Mutating a minibinder against the TGS domain-containing protein from Anaerolineae

Target sequence: MRFLEVHLTLHGILRDYLPRPAKGKTTLTLPEGATIEDVCEQLKIKQTVSAAVGGVQVENNHVLQDGDEVQMFRMIGGG

Starting binder sequence: HNMSKEEKELLKFKEEHPGIADNLLEEVDAAGSPSAQVELITLQLQQAKNMIKDGKTPPAEKERLKLIIEILKAIMKYVKAQNQ

This is the structural model for those sequences.
Amino acid sequence: MRFLEVHLTLHGILRDYLPRPAKGKTTLTLPEGATIEDVCEQLKIKQTVSAAVGGVQVENNHVLQDGDEVQMFRMIGGG
Amino acid sequence: HNMSKEEKELLKFKEEHPGIADNLLEEVDAAGSPSAQVELITLQLQQAKNMIKDGKTPPAEKERLKLIIEILKAIMKYVKAQNQ
Repeated sequence: MRFLEVHLTLHGILRDYLPRPAKGKTTLTLPEGATIEDVCEQLKIKQTVSAAVGGVQVENNHVLQDGDEVQMFRMIGGG
Repeated sequence: HNMSKEEKELLKFKEEHPGIADNLLEEVDAAGSPSAQVELITLQLQQAKNMIKDGKTPPAEKERLKLIIEILKAIMKYVKAQNQ
């Protein structure tokens, strides 16, 4: 099985899913074919999130590539 | 007059739309650094604009999103002015 690495930034309240010293940033190892949804599962993020790869918004079923810069934040308009 | 134009505009939104403005500011403040704040606001603006263009978004939600966009623009101006 092949693996990929992504560089994840969690914004705002989502930073609480990582230890405080991480300052919302981590490198994740994922199986090839992993999606944004798989990132959420790995970090146990149950709430709905918005995601961007390389600064461009993607849907949560977006398939990741090795070295992707992933940003996640709470969906605006919630509440 | 000792408040900047950017501060005055932001305070007006906080007075007129306190729940919306305060929630947006809380998210931006949690981003930490000014560069992280600019990054988050840029993503939020992109998302709001995309949702407005989505044909499935209800008209009332589009109006709320337009307000959110105006507030995010004011926050961006304020963040950039504080770093000048």

All structures and binding effects here are computed, not measured.

Round 1. As far as binding the target goes, L43->R is predicted to be highly detrimental. Binder L43, on helix 3, rests against target strand residues Q71 and F73, while the arginine variant cannot be placed reliably on the target. A long, charged side chain probably fits poorly where a compact nonpolar one sat. The starting design remains the template.

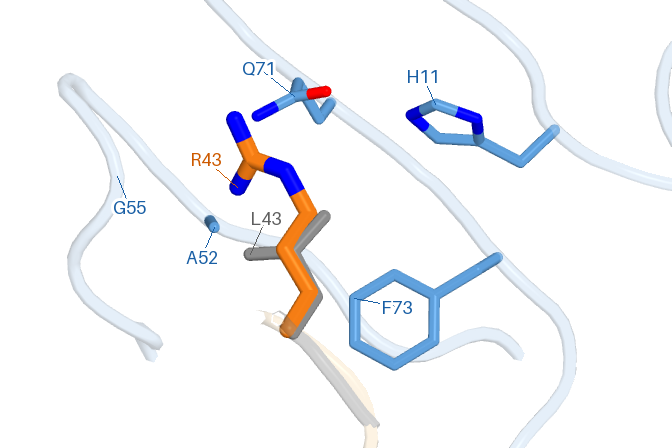
L43->R overlaid on the earlier pose near target Q71 and F73, with the old side chain gray, the new one orange and target residues blue. Throughout, dashed lines are the polar contacts of just the one model drawn; only those that persist from model to model count as bonds in the text.

Round 2. Checked in silico, R64->F looks like a major downgrade. Binder R64, on helix 4, lies against target G77 and hydrogen-bonds to its backbone. With phenylalanine, no dependable binding pose emerges, suggesting that an aromatic ring is a poor substitute for a flexible, charged side chain here.

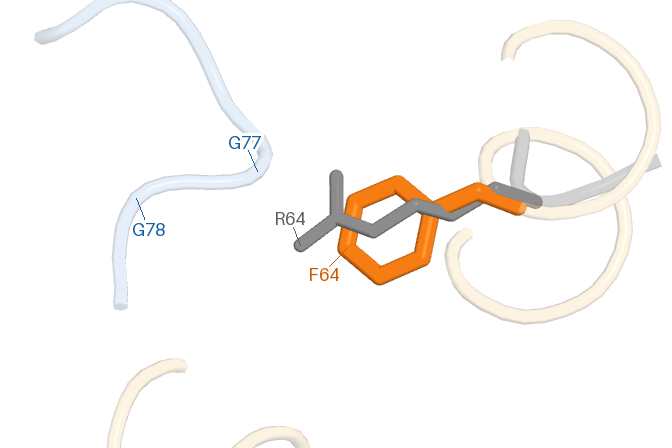
R64->F beside target G77 and G78.

Round 3. When Q44->W is introduced, the complex is predicted to be tighter. On binder helix 3, tryptophan keeps glutamine's packing against target F73 and I76 and adds a hydrogen bond to the target's R74 backbone. Its broad ring and NH donor plausibly suit this mix of nonpolar surface and exposed backbone. Although binder Q47 loses contact with target F73, and binder N50 its hydrogen bond to target Q57, this variant becomes the template.

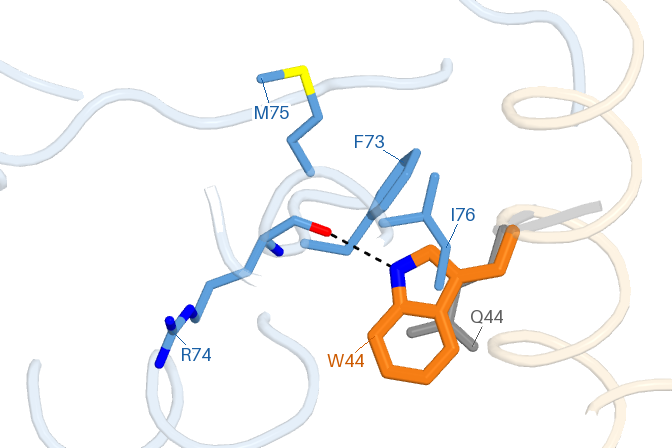
Q44->W with target F73, R74, M75 and I76.

Round 4. The binder bearing L43->I falls far short of the template in predicted binding. Leucine's packing on target Q71 and F73 gives way to an uncertain pose. Isoleucine is just as nonpolar but branches closer to the backbone, so shape seems to matter as well as hydrophobicity.

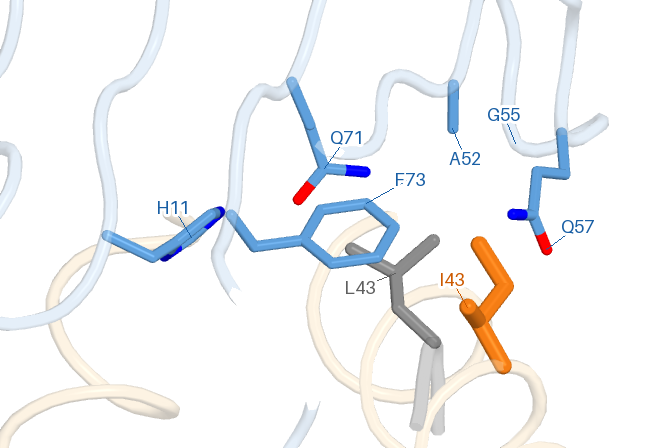
L43->I near target H11, Q71 and F73.

Round 5. Once R64->L is introduced, the binder is expected to bind much more weakly. Arginine's hydrogen bond and packing with target G77 disappear, and leucine finds no lasting partner. Like phenylalanine, it removes the positive charge, which may be the shared problem.

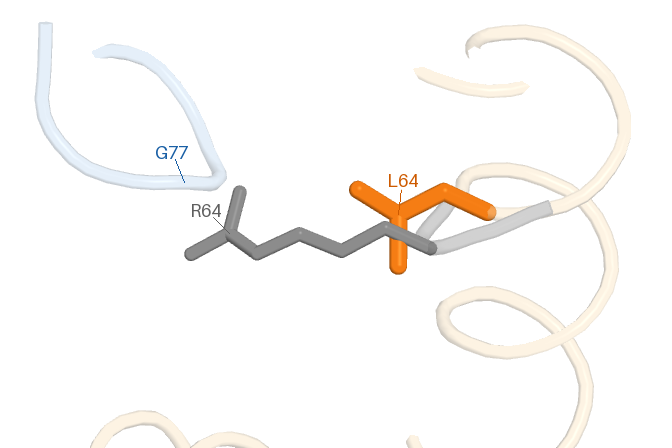
R64->L beside target G77.

Round 6. Under R64->K, the modelled interface becomes neither stronger nor weaker. Lysine also fails to hold on to target G77, so losing that contact cannot by itself explain rounds 2 and 5. A long, positively charged side chain seems to be what counts. The template keeps R64.

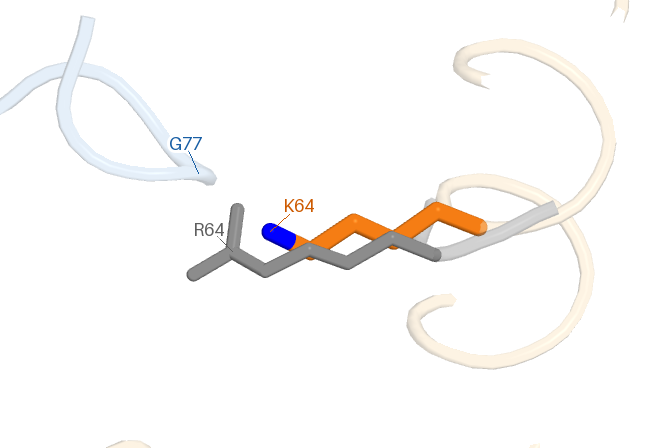
R64->K beside target G77.

Round 7. For predicted binding, E39->I is strongly detrimental. Binder E39, on helix 3, leans on target H11, whereas the isoleucine variant has no convincing pose. A flexible acid probably suits the polar histidine better than a stiff, branched hydrocarbon does.

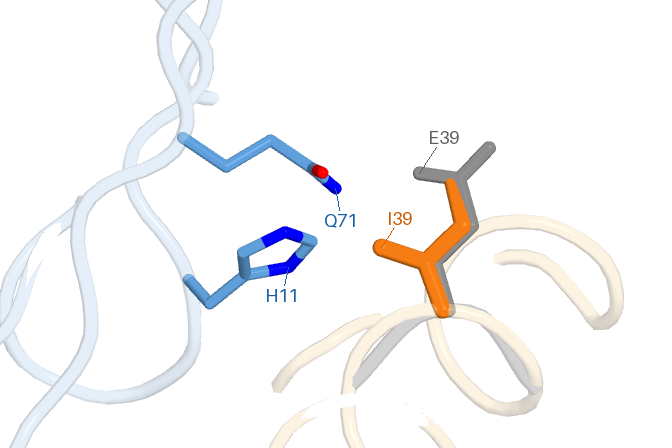
E39->I overlaid on the earlier pose near target H11 and Q71.

Round 8. In silico, L24->F looks like a downgrade. Binder L24, on helix 2, only grazes target I76, and phenylalanine packs against it more fully. The added contact does not explain the decline, but it shows that more packing need not improve a prediction.

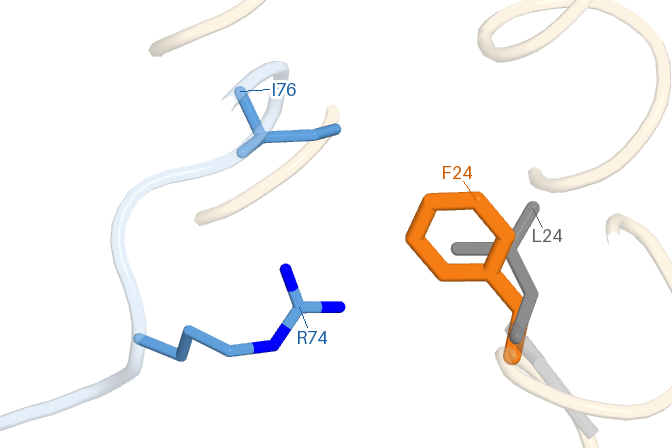
L24->F near target R74 and I76.

Round 9. With L65->V, the computed complex is weaker. Neither side chain at this position on binder helix 4 keeps in touch with the target, so the contacts offer no explanation. Valine is smaller and less favorable in helices, and may unsettle the binder's own fold.

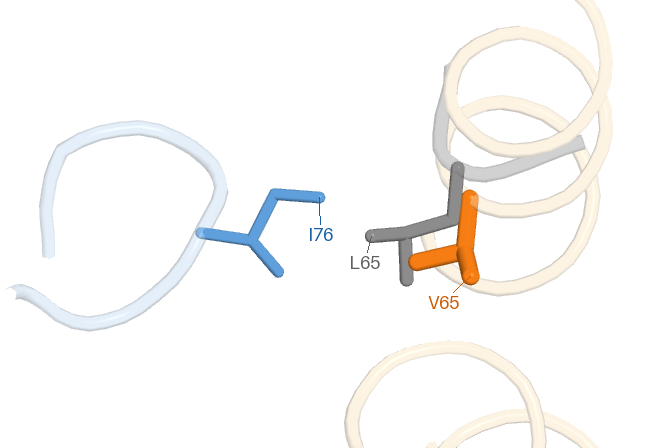
L65->V shown with target I76.

Round 10. The binder bearing L43->A is predicted to underperform the template by a wide margin. Alanine is probably too short to replace leucine's packing on target Q71 and F73, and the pose again becomes unreliable. Taken with arginine and isoleucine, this points to a site that needs leucine's particular size and shape.

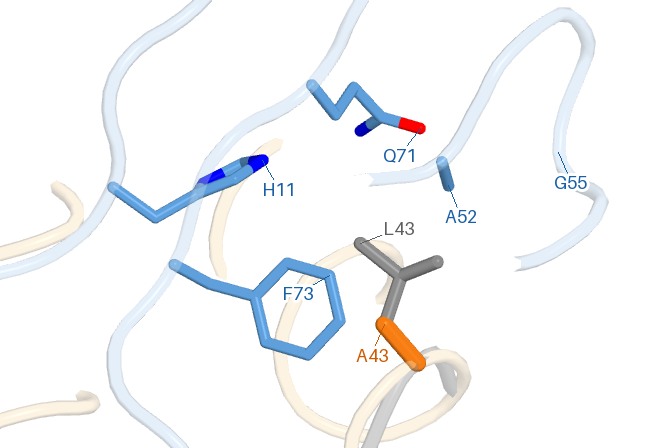
L43->A overlaid on the earlier pose near target Q71 and F73.

Round 11. Once E27->D is introduced, the binder is predicted to bind much more tightly. In the template, E27 on binder helix 2 only brushes target I13 and R74. Aspartate packs against target G12 and I13, hydrogen-bonds to the I13 backbone and forms a salt bridge with R74.

Nearby, binder N23 gains hydrogen bonds to target R74 and binder E26 settles against target I13, while binder Q46 loses its bond to the target's Q57 backbone. The shorter acid appears to let helix 2 sit closer. This variant is the new template.

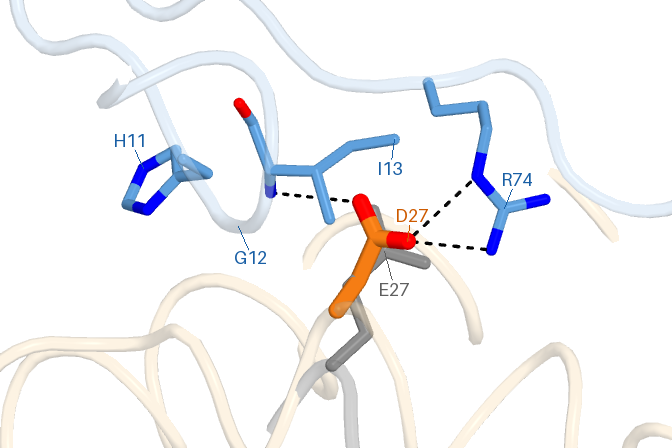
E27->D with target G12, I13 and R74.

Round 12. Under Q47->L, the interface is expected to become far weaker. Binder Q47, on helix 3, hydrogen-bonds to target S50 and the I76 backbone while packing against Q57 and I76. The leucine variant yields no trustworthy pose. Its side chain cannot form those bonds and would probably leave the target's polar groups covered but unpaired.

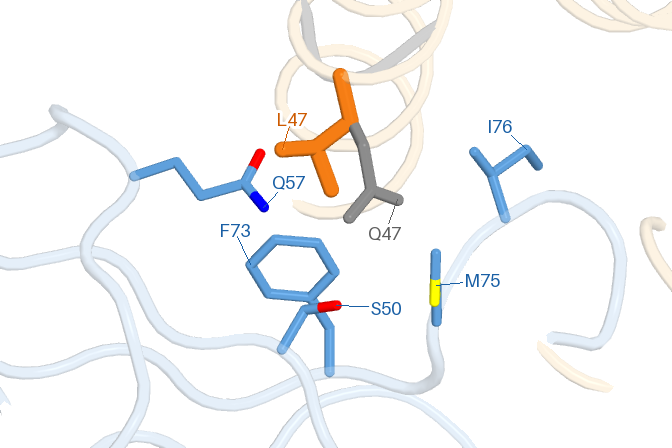
Q47->L overlaid on the earlier pose near target S50, Q57 and I76.

Round 13. As far as predicted binding goes, A31->E is beneficial. Binder A31, in the loop after helix 2, scarcely reaches target R15. Glutamate packs against target H11 and hydrogen-bonds to both H11 and the G12 backbone. Its reach and carboxylate apparently outweigh the loss of binder E39's packing on target H11. The mutation joins the template.

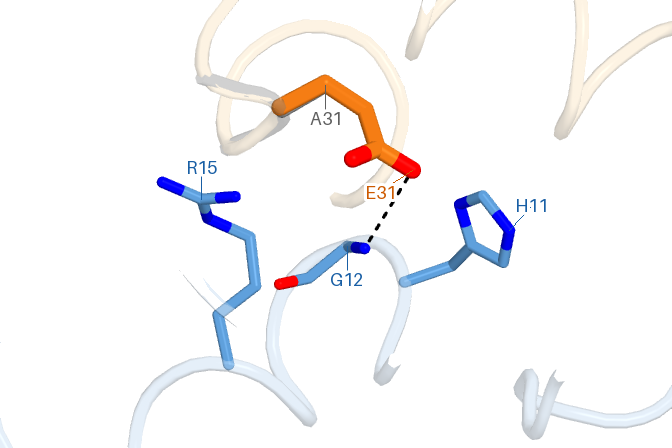
A31->E with target H11, G12 and R15.

Round 14. Checked computationally, E26->F looks like a wash. Both side chains pack against target I13 from binder helix 2, and binder M51 picks up a contact with target M75. Position 26 seems to need only some surface to lay against the isoleucine, whether acidic or aromatic. The template keeps E26.

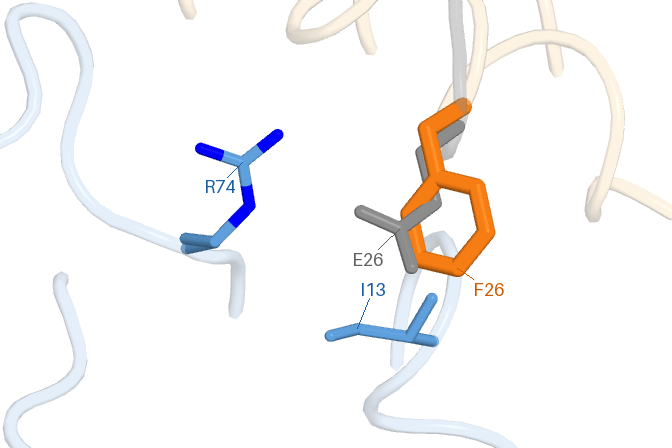
E26->F near target I13 and R74.

Round 15. When D27->E is introduced, the modelled complex is weaker. Glutamate still forms a salt bridge with target R74 but gives up aspartate's packing on G12 and I13 and its bond to the I13 backbone. Binder E26 and A30 also leave target I13, and binder N23 loses its backbone hydrogen bond to target R74. This reversal suggests that side-chain length matters beyond charge pairing, so D27 stays.

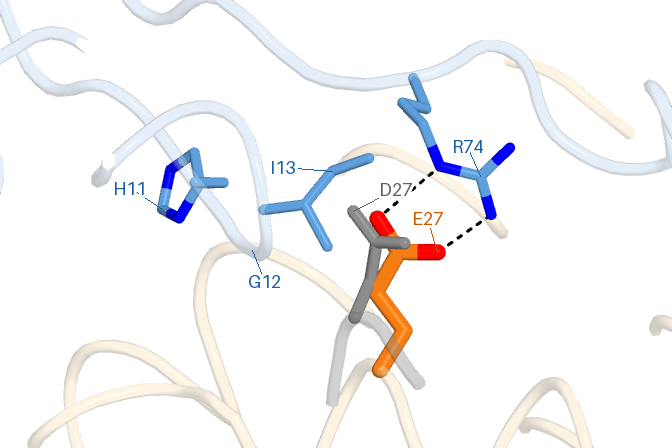
D27->E with target G12, I13 and R74.

Round 16. The binder bearing A36->N performs like the template in predicted binding. On binder helix 3, alanine just skims target H11, and asparagine skims H11 and R15. Neither engages firmly, which likely explains the indifference, and A36 is retained.

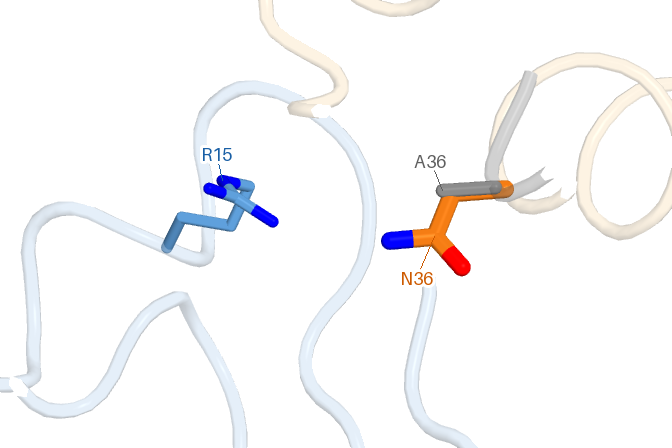
A36->N near target R15.

The best design is the template from round 13, carrying Q44->W + E27->D + A31->E. It is predicted to bind far better than the starting design, with a confidently modelled interface.

Final binder sequence: HNMSKEEKELLKFKEEHPGIADNLLEDVDAEGSPSAQVELITLWLQQAKNMIKDGKTPPAEKERLKLIIEILKAIMKYVKAQNQ

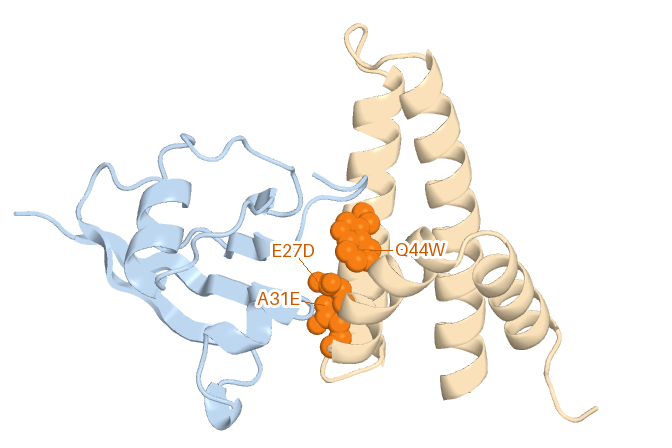
The final complex, with the target pale blue, the binder pale orange and the side chains that differ from the start as orange spheres.

Against this target, the predictions favor a nonpolar core with well-placed polar partners. On binder helix 3, L40, L43 and W44 cover target F73, with leucine the preferred shape at 43 and tryptophan at 44 also reaching the target's R74 backbone. Binder L24, W44, I68 and L72 pack around target I76. Binder position 47 favors glutamine, whose amide can pair with target S50 and the I76 backbone.

Around target H11, G12, I13 and R74, the predictions favor acids of the right length: a short aspartate at binder position 27 and a longer glutamate at 31. Glutamate is also preferred at binder position 39, where it ends up hydrogen-bonded to target Q71. Binder position 64 favors arginine or lysine, even without a steady target contact, while 26 and 36 tolerate the substitutions tried.

The changes to avoid in the binder, as predicted, are nonpolar replacements at 39, 47 and 64, reshaping L43, enlarging L24 to phenylalanine, shortening L65 to valine and lengthening D27 to glutamate.